Redesigning a minibinder against a Variovorax BFN domain protein

The target is a BFN domain-containing protein from Variovorax.

Target sequence: MSTAKLRITGPESSPYVLGAPMYLFDGSTHIGILDPVPVNREGTEVHIEHFTPSILVSQQKLEISKLALVEMVMFVAENFTSVQAISLSLSRQVEGYGDGMRLAGARSAFLQSIGAGHIMITPKPDAEHMGHFVVAGLWEYNPTNLAALAAVLEAERQAYYRGREAAAAQAKLSRSDSWVRRLFSRPPPPADANE

Starting binder sequence: MSRAEELLEIMRDPEKRRRKGKIILKALRELAEEKGYDLRLYSKDALMYLAYRLYLEVGKGAGFPPEIAKEIGNMLAEEVEKE

Modelled complex:
Amino acid sequence: MSTAKLRITGPESSPYVLGAPMYLFDGSTHIGILDPVPVNREGTEVHIEHFTPSILVSQQKLEISKLALVEMVMFVAENFTSVQAISLSLSRQVEGYGDGMRLAGARSAFLQSIGAGHIMITPKPDAEHMGHFVVAGLWEYNPTNLAALAAVLEAERQAYYRGREAAAAQAKLSRSDSWVRRLFSRPPPPADANE
Amino acid sequence: MSRAEELLEIMRDPEKRRRKGKIILKALRELAEEKGYDLRLYSKDALMYLAYRLYLEVGKGAGFPPEIAKEIGNMLAEEVEKE
């Protein structure tokens, strides 16, 4: 049984046109933007890289990056039948080479889990100190990869909506005793924006 | 010999690669245009991956080392920025 999916539009809630900036919503709540969205002349290949989560999503500490990626890939695959492949590029900076390698491995495994292949992991010049790796892959449209994508998408939707429900429940609790909590609270540590 | 096959031959030989750098870059840009990519829309990282994939398309799954794709992608990104 599937859960509700993110809504995807063009600018100003227009119907999405392939190659336009992609706007993602949870109902009326802005989740983030994919911009630019490179597409080749024939409309057979799309590149997904530059997703920027909204500030509100980041402040609520909701894990959205995996869901957003898979929602965007599925949206393109389902709505633009000319598209035969989707190239993907993921980049994130963490402290230290070892943590960067571990994150790159996890991202490679995630891309493989949705059916992407031709994985390339490239250290950036600052990788020794910043753990900065680029993980790229190609998701080719075929029944096997679509099935893999659909399975991961269902799992990511369920995880997201459970997390949103938990955040809403916590917010209610905080309002009911917030003056006590303010007296004894300290700031939480900063959290990473994505995995 | 196709443009893609010419690139594959050059990239196998490090000496030819160094001497033929501008020829390789020109051939890569022509292959990308043939396939309809608008390189101005791609980040440097995306251009490195695109260069890698173009070689995979003709290399019978052999794949080139990522460092070759990085070198070609850097050169391509510099040329695109000059436009």
């Amino acid at each position: 049984m599937s859960t509700a999916k993110l809504r995807i539009t063009g600018p100003e809630s227009s119907p999405y046109v392939l190659g336009a900036p992609m706007y993602l919503f949870d109902g009326s709540t802005h989740i983030g933007i994919l911009d630019p969205v490179p597409v080749n002349r024939e409309g057979t290949e799309v590149h997904i890289e530059h997703f920027t989560p909204s500030i509100l999503v980041s402040q609520q500490k909701l894990e959205i990056s995996k869901l957003a990626l898979v929602e965007m890939v599925m949206f393109v695959a389902e709505n633009f039948t000319s598209v035969q492949a989707i190239s993907l590029s993921l980049s994130r900076q963490v402290e230290g080479y070892g943590d960067g390698m571990r994150l790159a491995g996890a991202r490679s495994a995630f891309l493989q889990s949705i059916g992407a292949g031709h994985i390339m992991i490239t250290p950036k010049p600052d990788a020794e100190h910043m753990g900065h790796f680029v993980v790229a892959g190609l998701w080719e449209y075929n029944p096997t990869n679509l099935a893999a994508l659909a399975a991961v998408l269902e799992a990511e939707r369920q995880a997201y909506y459970r997390g949103r429900e938990a955040a809403a429940a916590q917010a209610k609790l905080s309002r009911s005793d917030s003056w006590v909590r303010r007296l004894f609270s300290r700031p939480p540590p900063p959290a990473d924006a994505n995995e | 010999m196709s443009r893609a096959e010419e690139l594959l031959e050059i990239m196998r030989d490090p000496e030819k690669r160094r001497r033929k750098g501008k020829i390789i870059l020109k051939a890569l840009r022509e292959l990308a245009e043939e396939k309809g990519y608008d390189l101005r829309l791609y980040s440097k990282d995306a251009l490195m991956y695109l260069a890698y994939r173009l070689y995979l398309e003709v290399g019978k799954g052999a794949g080139f080392p990522p460092e070759i794709a990085k070198e070609i992608g850097n050169m391509l990104a510099e040329e695109v920025e000059k436009e």

All structures and changes in binding described here are computed predictions, unconfirmed by measurement.

Does changing the binder's tyrosine 49 to phenylalanine strengthen binding? Tyr49, on the third helix, rests against the target's Ser87, Met120, Ala136 and Gly137 and hydrogen bonds to the backbone of His118 and Leu138. Yes, predicted binding is stronger. Phe49 gives up the hydrogen bonds but lies against all the same residues, which suggests that this patch suits a nonpolar ring and that the hydroxyl does not repay the cost of leaving water. This variant becomes the template, the best design so far, on which further substitutions are made.

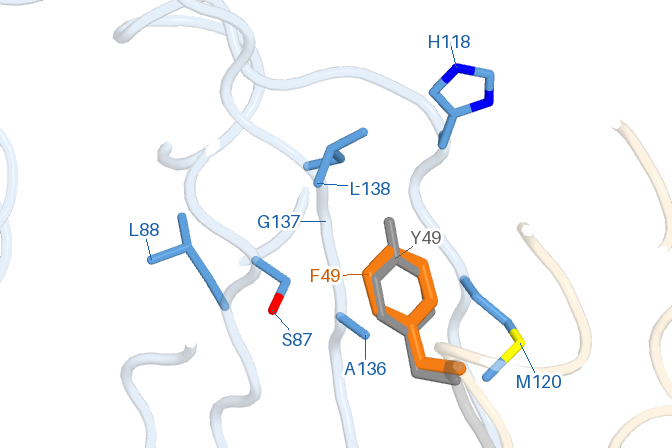
Tyrosine 49 to phenylalanine, with the old side chain in gray, the new one in orange and target residues, including Met120, Ala136 and Leu138, in blue. In every panel, a dashed line is a polar contact in that particular model; a bond that most other predictions lack is treated as absent in the text.

Does the binder fare better or worse with serine 43 to tyrosine, aspartate 45 to leucine and arginine 53 to methionine? Ser43, in the loop before the third helix, hydrogen bonds to the target's Glu49. On that helix, Asp45 sits near the target's Glu49 and Val134 and forms a salt bridge with its Lys124, while Arg53 pairs with the target's Glu45 and touches Leu138. Far worse, according to the prediction, which finds no reliable way to seat the binder. Removing three polar links at once is a plausible cause, though their shares cannot be separated here.

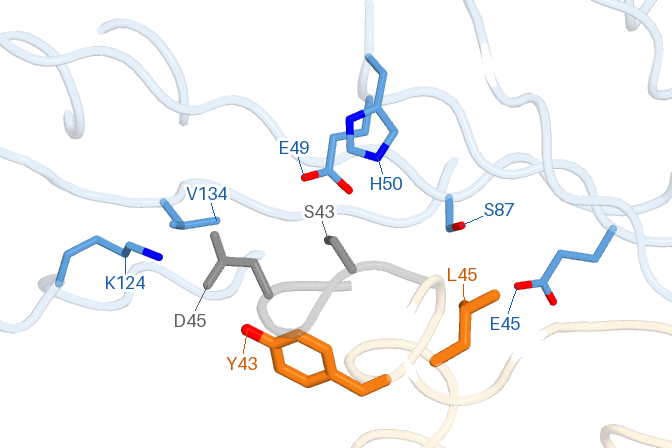
Aspartate 45 to leucine and serine 43 to tyrosine, overlaid on the template's pose near the target's Glu49, His50, Lys124 and Val134.

Tighter or looser binding after lysine 35 to tyrosine and alanine 46 to tyrosine? Lys35, on the second helix, hydrogen bonds through its backbone to the target's Asn40, and Ala46, on the third, sits against the target's His47. Looser, as modelled. Tyr35 keeps the backbone bond, and Tyr46 reaches the target's His47, Ser87, Ser89 and Ala136, but the binder's Phe49 loses touch with Ser87 and Leu138. The bulky ring at 46 may gain its contacts by crowding a useful neighbor.

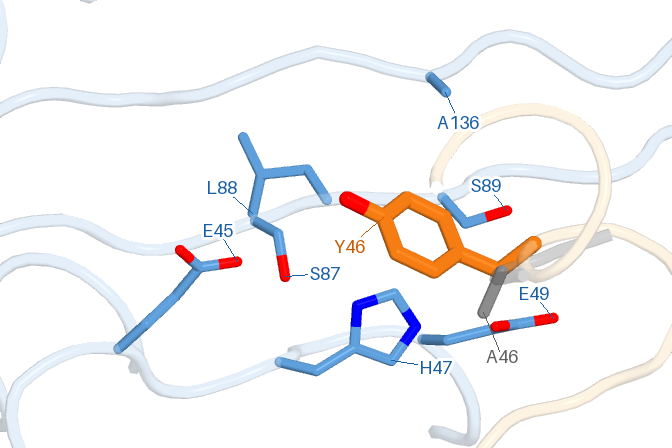
Alanine 46 to tyrosine, with the target's His47, Ser87, Ser89 and Ala136.

Is binding enhanced by tyrosine 37 to glutamate? This binder loop residue lies against the target's Asn40 and Glu45 and hydrogen bonds to the latter. No, predicted binding is greatly diminished, and the binder's placement becomes uncertain. The substitution removes a ring and would bring a negative charge up to Glu45, so lost packing and repulsion are both likely contributors.

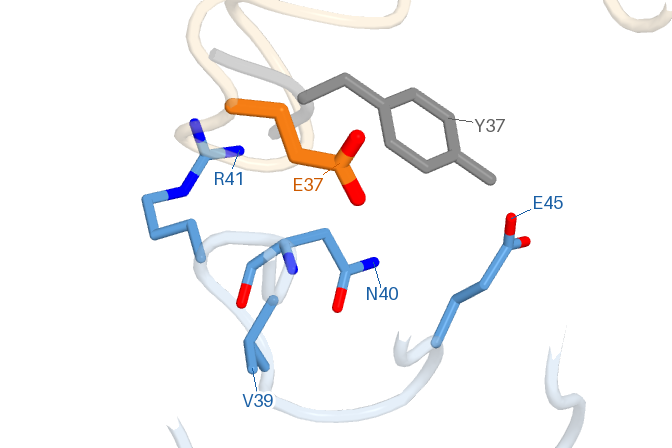
Tyrosine 37 to glutamate, overlaid on the template's pose beside the target's Asn40, Arg41 and Glu45.

If a variant with tyrosine 52 to leucine were built, would it beat the template? Tyr52, on the third helix, leans on the target's Met120. Probably not; it is predicted to fall short. Leu52 still touches Met120, so simply being nonpolar and within reach appears insufficient. Methionine often sits favorably against aromatic rings, and leucine offers no such flat face.

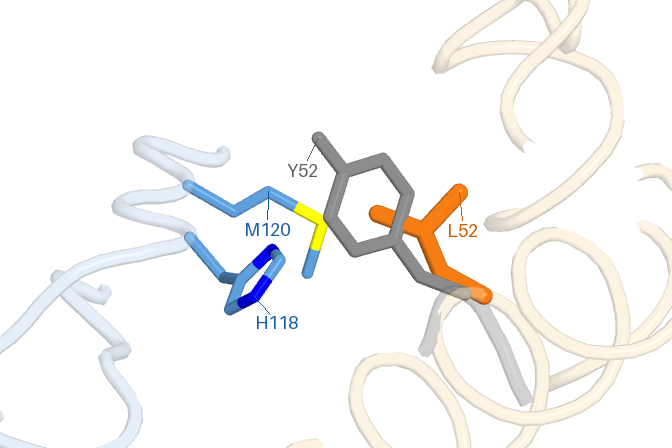
Tyrosine 52 to leucine, with the target's His118 and Met120.

Does pairing leucine 50 to asparagine with tyrosine 52 to methionine strengthen binding? Both sit on the third helix, where Leu50 only grazes the target's Glu45 and Tyr52 meets its Met120. No, computed binding gets much weaker, and no dependable complex emerges. Losing the ring at 52 may hurt again, and asparagine, a poor helix former, could unsettle the helix, but neither substitution can be blamed alone.

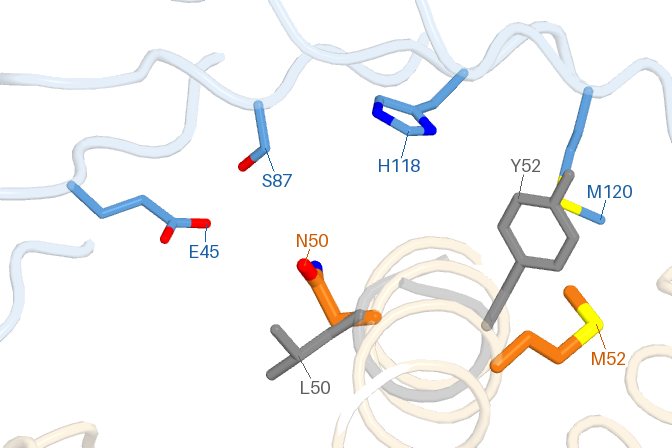
Tyrosine 52 to methionine and leucine 50 to asparagine, with the target's Glu45, Ser87, His118 and Met120.

Would a variant with arginine 53 to lysine bind better or worse than the template? Arg53 makes the salt bridge to the target's Glu45 and rests on its Leu138. Worse; predicted binding drops sharply. Lys53 keeps both interactions, so the contacts do not explain the loss. Arginine's broad, flat tip may offer a hydrogen bonding geometry that lysine cannot match despite having the same charge.

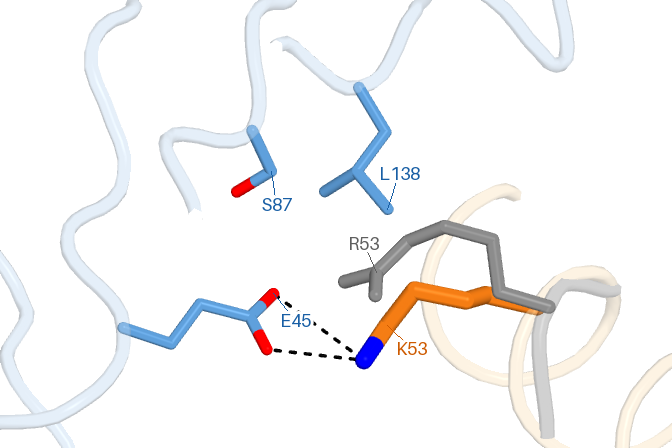
Arginine 53 to lysine, with the target's Glu45, Ser87 and Leu138.

Tighter or looser after serine 43 to tyrosine on its own? The small loop residue Ser43 hydrogen bonds to the target's Glu49. Much looser, the prediction says. Tyr43 lies against the target's Glu49 and His50, but the hydrogen bond is gone, probably because the ring carries its hydroxyl too far from the backbone. This substitution is therefore damaging even without its two earlier companions.

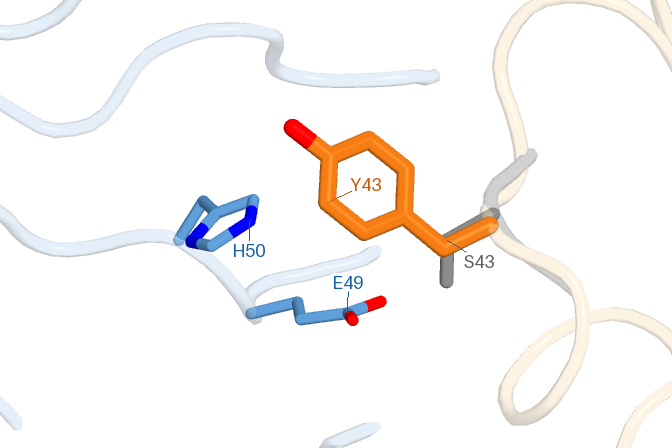
Serine 43 to tyrosine, with the target's Glu49 and His50.

Is binding enhanced by lysine 35 to glutamate together with glycine 59 to alanine? Lys35 has its backbone bond to the target's Asn40, while Gly59, on the third helix, makes no lasting contact. No, it is predicted to be severely diminished, with no trustworthy bound arrangement. The old contacts say little about why. The reversed charge might be unwelcome near the target's Glu42, or the added methyl group might disturb the binder's own fold.

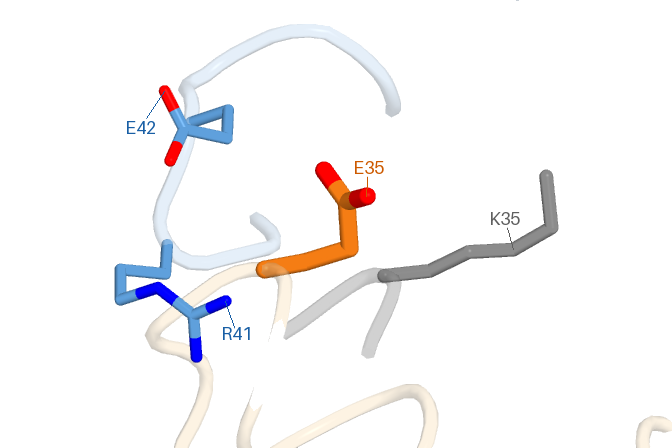
Lysine 35 to glutamate, overlaid on the template's pose near the target's Arg41 and Glu42.

Would a variant combining glutamate 33 to lysine, leucine 41 to tyrosine and phenylalanine 49 to threonine beat the template? Glu33, on the second helix, brushes the target's Arg41, the loop residue Leu41 touches its Pro38, and Phe49 covers the target patch around Met120 and Ala136. Probably not; it is expected to fall far short, and its position on the target is unresolved. Threonine is too small to replace the ring, and Lys33 could repel Arg41, although any of the three substitutions may contribute.

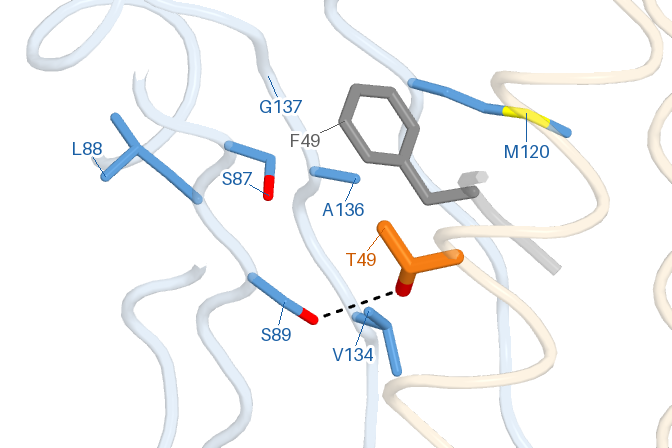
Phenylalanine 49 to threonine, with the target's Ser87, Met120, Ala136 and Gly137.

Do isoleucine 23 to glutamate, lysine 26 to arginine and leucine 47 to glutamine strengthen binding? The first two are on the binder's second helix and the last on its third, and none is in steady contact with the target. Yes, modelled binding strengthens, and all three enter the template.

The new side chains also stay off the target, but contacts shift elsewhere. The binder's Met48 gains the target's Met120, and its Glu81 gains a salt bridge to the target's Lys124 and contact with Pro125. Meanwhile the binder's Lys35, Phe49 and Lys70 lose their links to Asn40, Leu138 and Met120, respectively. The effect looks indirect, perhaps a resettling of the helices, and no single substitution can take the credit.

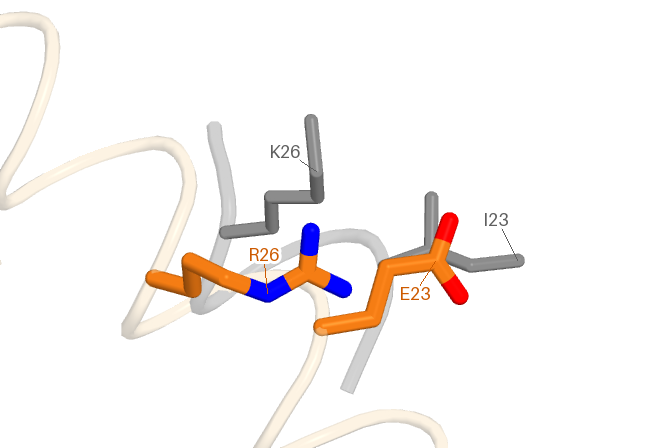
Isoleucine 23 to glutamate and lysine 26 to arginine, with the old binder overlaid on the new pose and no target residue near enough to draw.

Is binding better or worse with lysine 35 to aspartate, alanine 46 to glutamine and tyrosine 52 to tryptophan? In the new template, Lys35 just skims the target's Arg41, while Ala46 and Tyr52 still meet its His47 and Met120. Worse; computed binding falls steeply. Each replacement keeps the same partner, so the contacts offer no clear explanation. The larger side chains at 46 and 52 may fit poorly, or an acid at 35 may again be unfavorable.

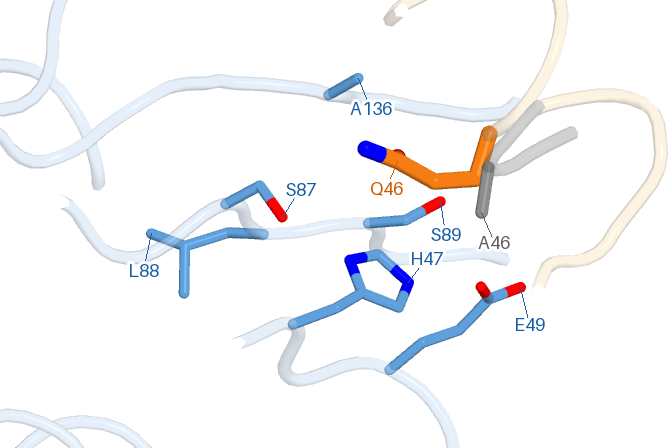
Alanine 46 to glutamine, with the target's His47, Glu49, Ser87 and Ser89.

Tighter or looser after phenylalanine 49 to asparagine, leucine 50 to lysine and glutamate 81 to arginine? Phe49 now covers the target's Ser87, Met120, Ala136 and Gly137, Leu50 has no regular partner, and Glu81, on the fourth helix, holds the target's Lys124 and Pro125. Looser, by prediction. Asn49 retains only Ala136, Arg81 trades its partners for the target's Thr122, and the binder's Met48 leaves Met120. Lys50 does gain a salt bridge to the target's Glu45 and a hydrogen bond to Ser87, but these apparently cannot make up for the lost packing and the broken pair with Lys124.

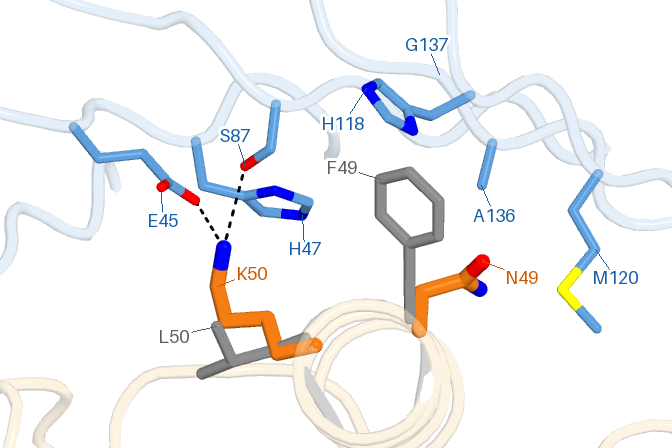
Phenylalanine 49 to asparagine and leucine 50 to lysine, with the target's Glu45, Ser87, Met120 and Ala136.

Is binding enhanced by lysine 22 to arginine and tyrosine 55 to phenylalanine? These residues lie on the binder's second and third helices, and neither consistently touches the target. Yes, predicted binding is greatly enhanced, and both substitutions join the template.

Neither new residue settles against the target. However, the binder's Phe49 regains the target's Leu138, its Tyr52 adds a hydrogen bond to the backbone of Ile119, and its Met48 moves from Met120 to Val134, while its Leu41 lets go of Pro38. One or both substitutions may adjust the binder's internal packing so that the third helix sits better on the target's strands.

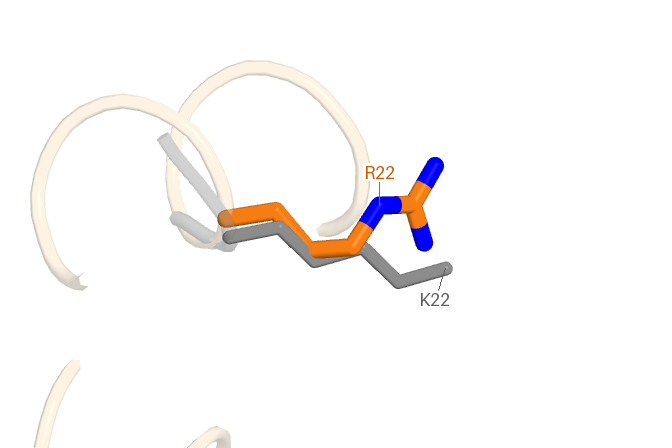
Lysine 22 to arginine, with no target residue close enough to appear.

If built, would a variant with glutamate 34 to leucine beat this template? Glu34, on the second helix, hydrogen bonds through its backbone to the target's Arg41. Probably not; the two are predicted to be about even, so the template stays. Leu34 only brushes Arg41, which suggests that neither the glutamate side chain nor that particular bond is essential.

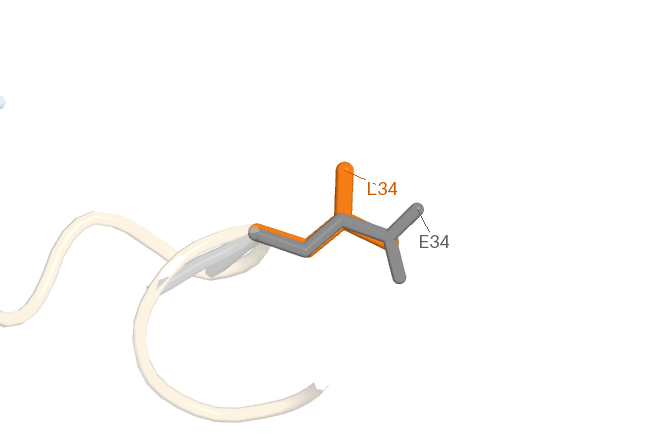
Glutamate 34 to leucine, with no target residue within drawing range.

Does combining tyrosine 37 to glutamate, phenylalanine 49 to leucine and tyrosine 52 to glutamate strengthen binding? Tyr37 engages the target's Asn40 and Glu45, Phe49 its Met120 and Ala136 through Leu138, and Tyr52 its Ile119 and Met120. No, predicted binding is far weaker, with no convincing bound structure. Three interface rings disappear together, and since the substitution at 37 is very harmful by itself in an earlier template, this says little about the other two.

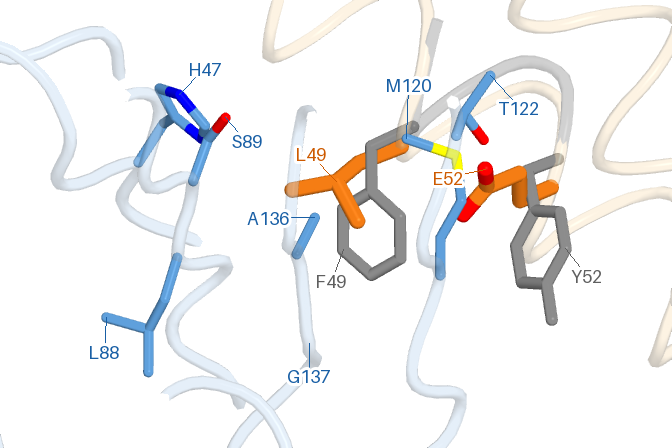
Phenylalanine 49 to leucine and tyrosine 52 to glutamate, overlaid on the template's pose near the target's Met120, Thr122, Ala136 and Gly137.

The best design overall is the template carrying lysine 22 to arginine, isoleucine 23 to glutamate, lysine 26 to arginine, leucine 47 to glutamine, tyrosine 49 to phenylalanine and tyrosine 55 to phenylalanine. It is predicted to bind far better than the starting design, and its interface is modelled with confidence.

Final binder sequence: MSRAEELLEIMRDPEKRRRKGREILRALRELAEEKGYDLRLYSKDAQMFLAYRLFLEVGKGAGFPPEIAKEIGNMLAEEVEKE

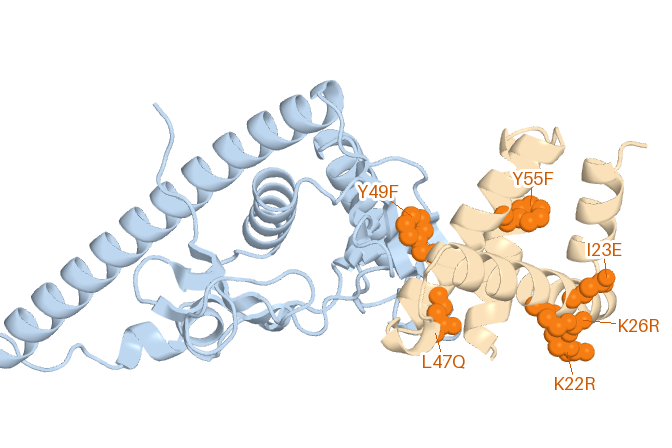
The whole final complex, with the target in pale blue, the binder in pale orange and the side chains that differ from the start as orange spheres.

For this target, the predictions favor a helix that lays aromatic rings on the strands around Met120 and Ala136 through Leu138. Binder position 49 does best with phenylalanine, and position 52 with tyrosine, which can both cover Met120 and bond to the backbone of Ile119. The binder's Met48 extends this surface to the target's Thr122 and Val134, while position 46 seems best kept small against the target's His47.

Around that center, the predictions favor closely fitted polar partners. The binder's Tyr37 and Arg53 both engage the target's Glu45, Ser43 bonds to its Glu49, and the acids Asp45 and Glu81 pair with its Lys124. The binder's Gly36 backbone and Asn74 add hydrogen bonds to Arg41 and Thr122, though no variant tests them. Position 34 tolerates leucine.

The substitutions to avoid, on the evidence of single changes, are glutamate at 37, tyrosine at 43, leucine at 52 and even the conservative lysine at 53. Acids at 35, bulk at 46 and nonaromatic residues at 49 also look unfavorable, but appear only in combinations. With the contact residues preserved, the predictions favor exploring the helix positions that support them, since five of the six retained substitutions make no steady contact with the target.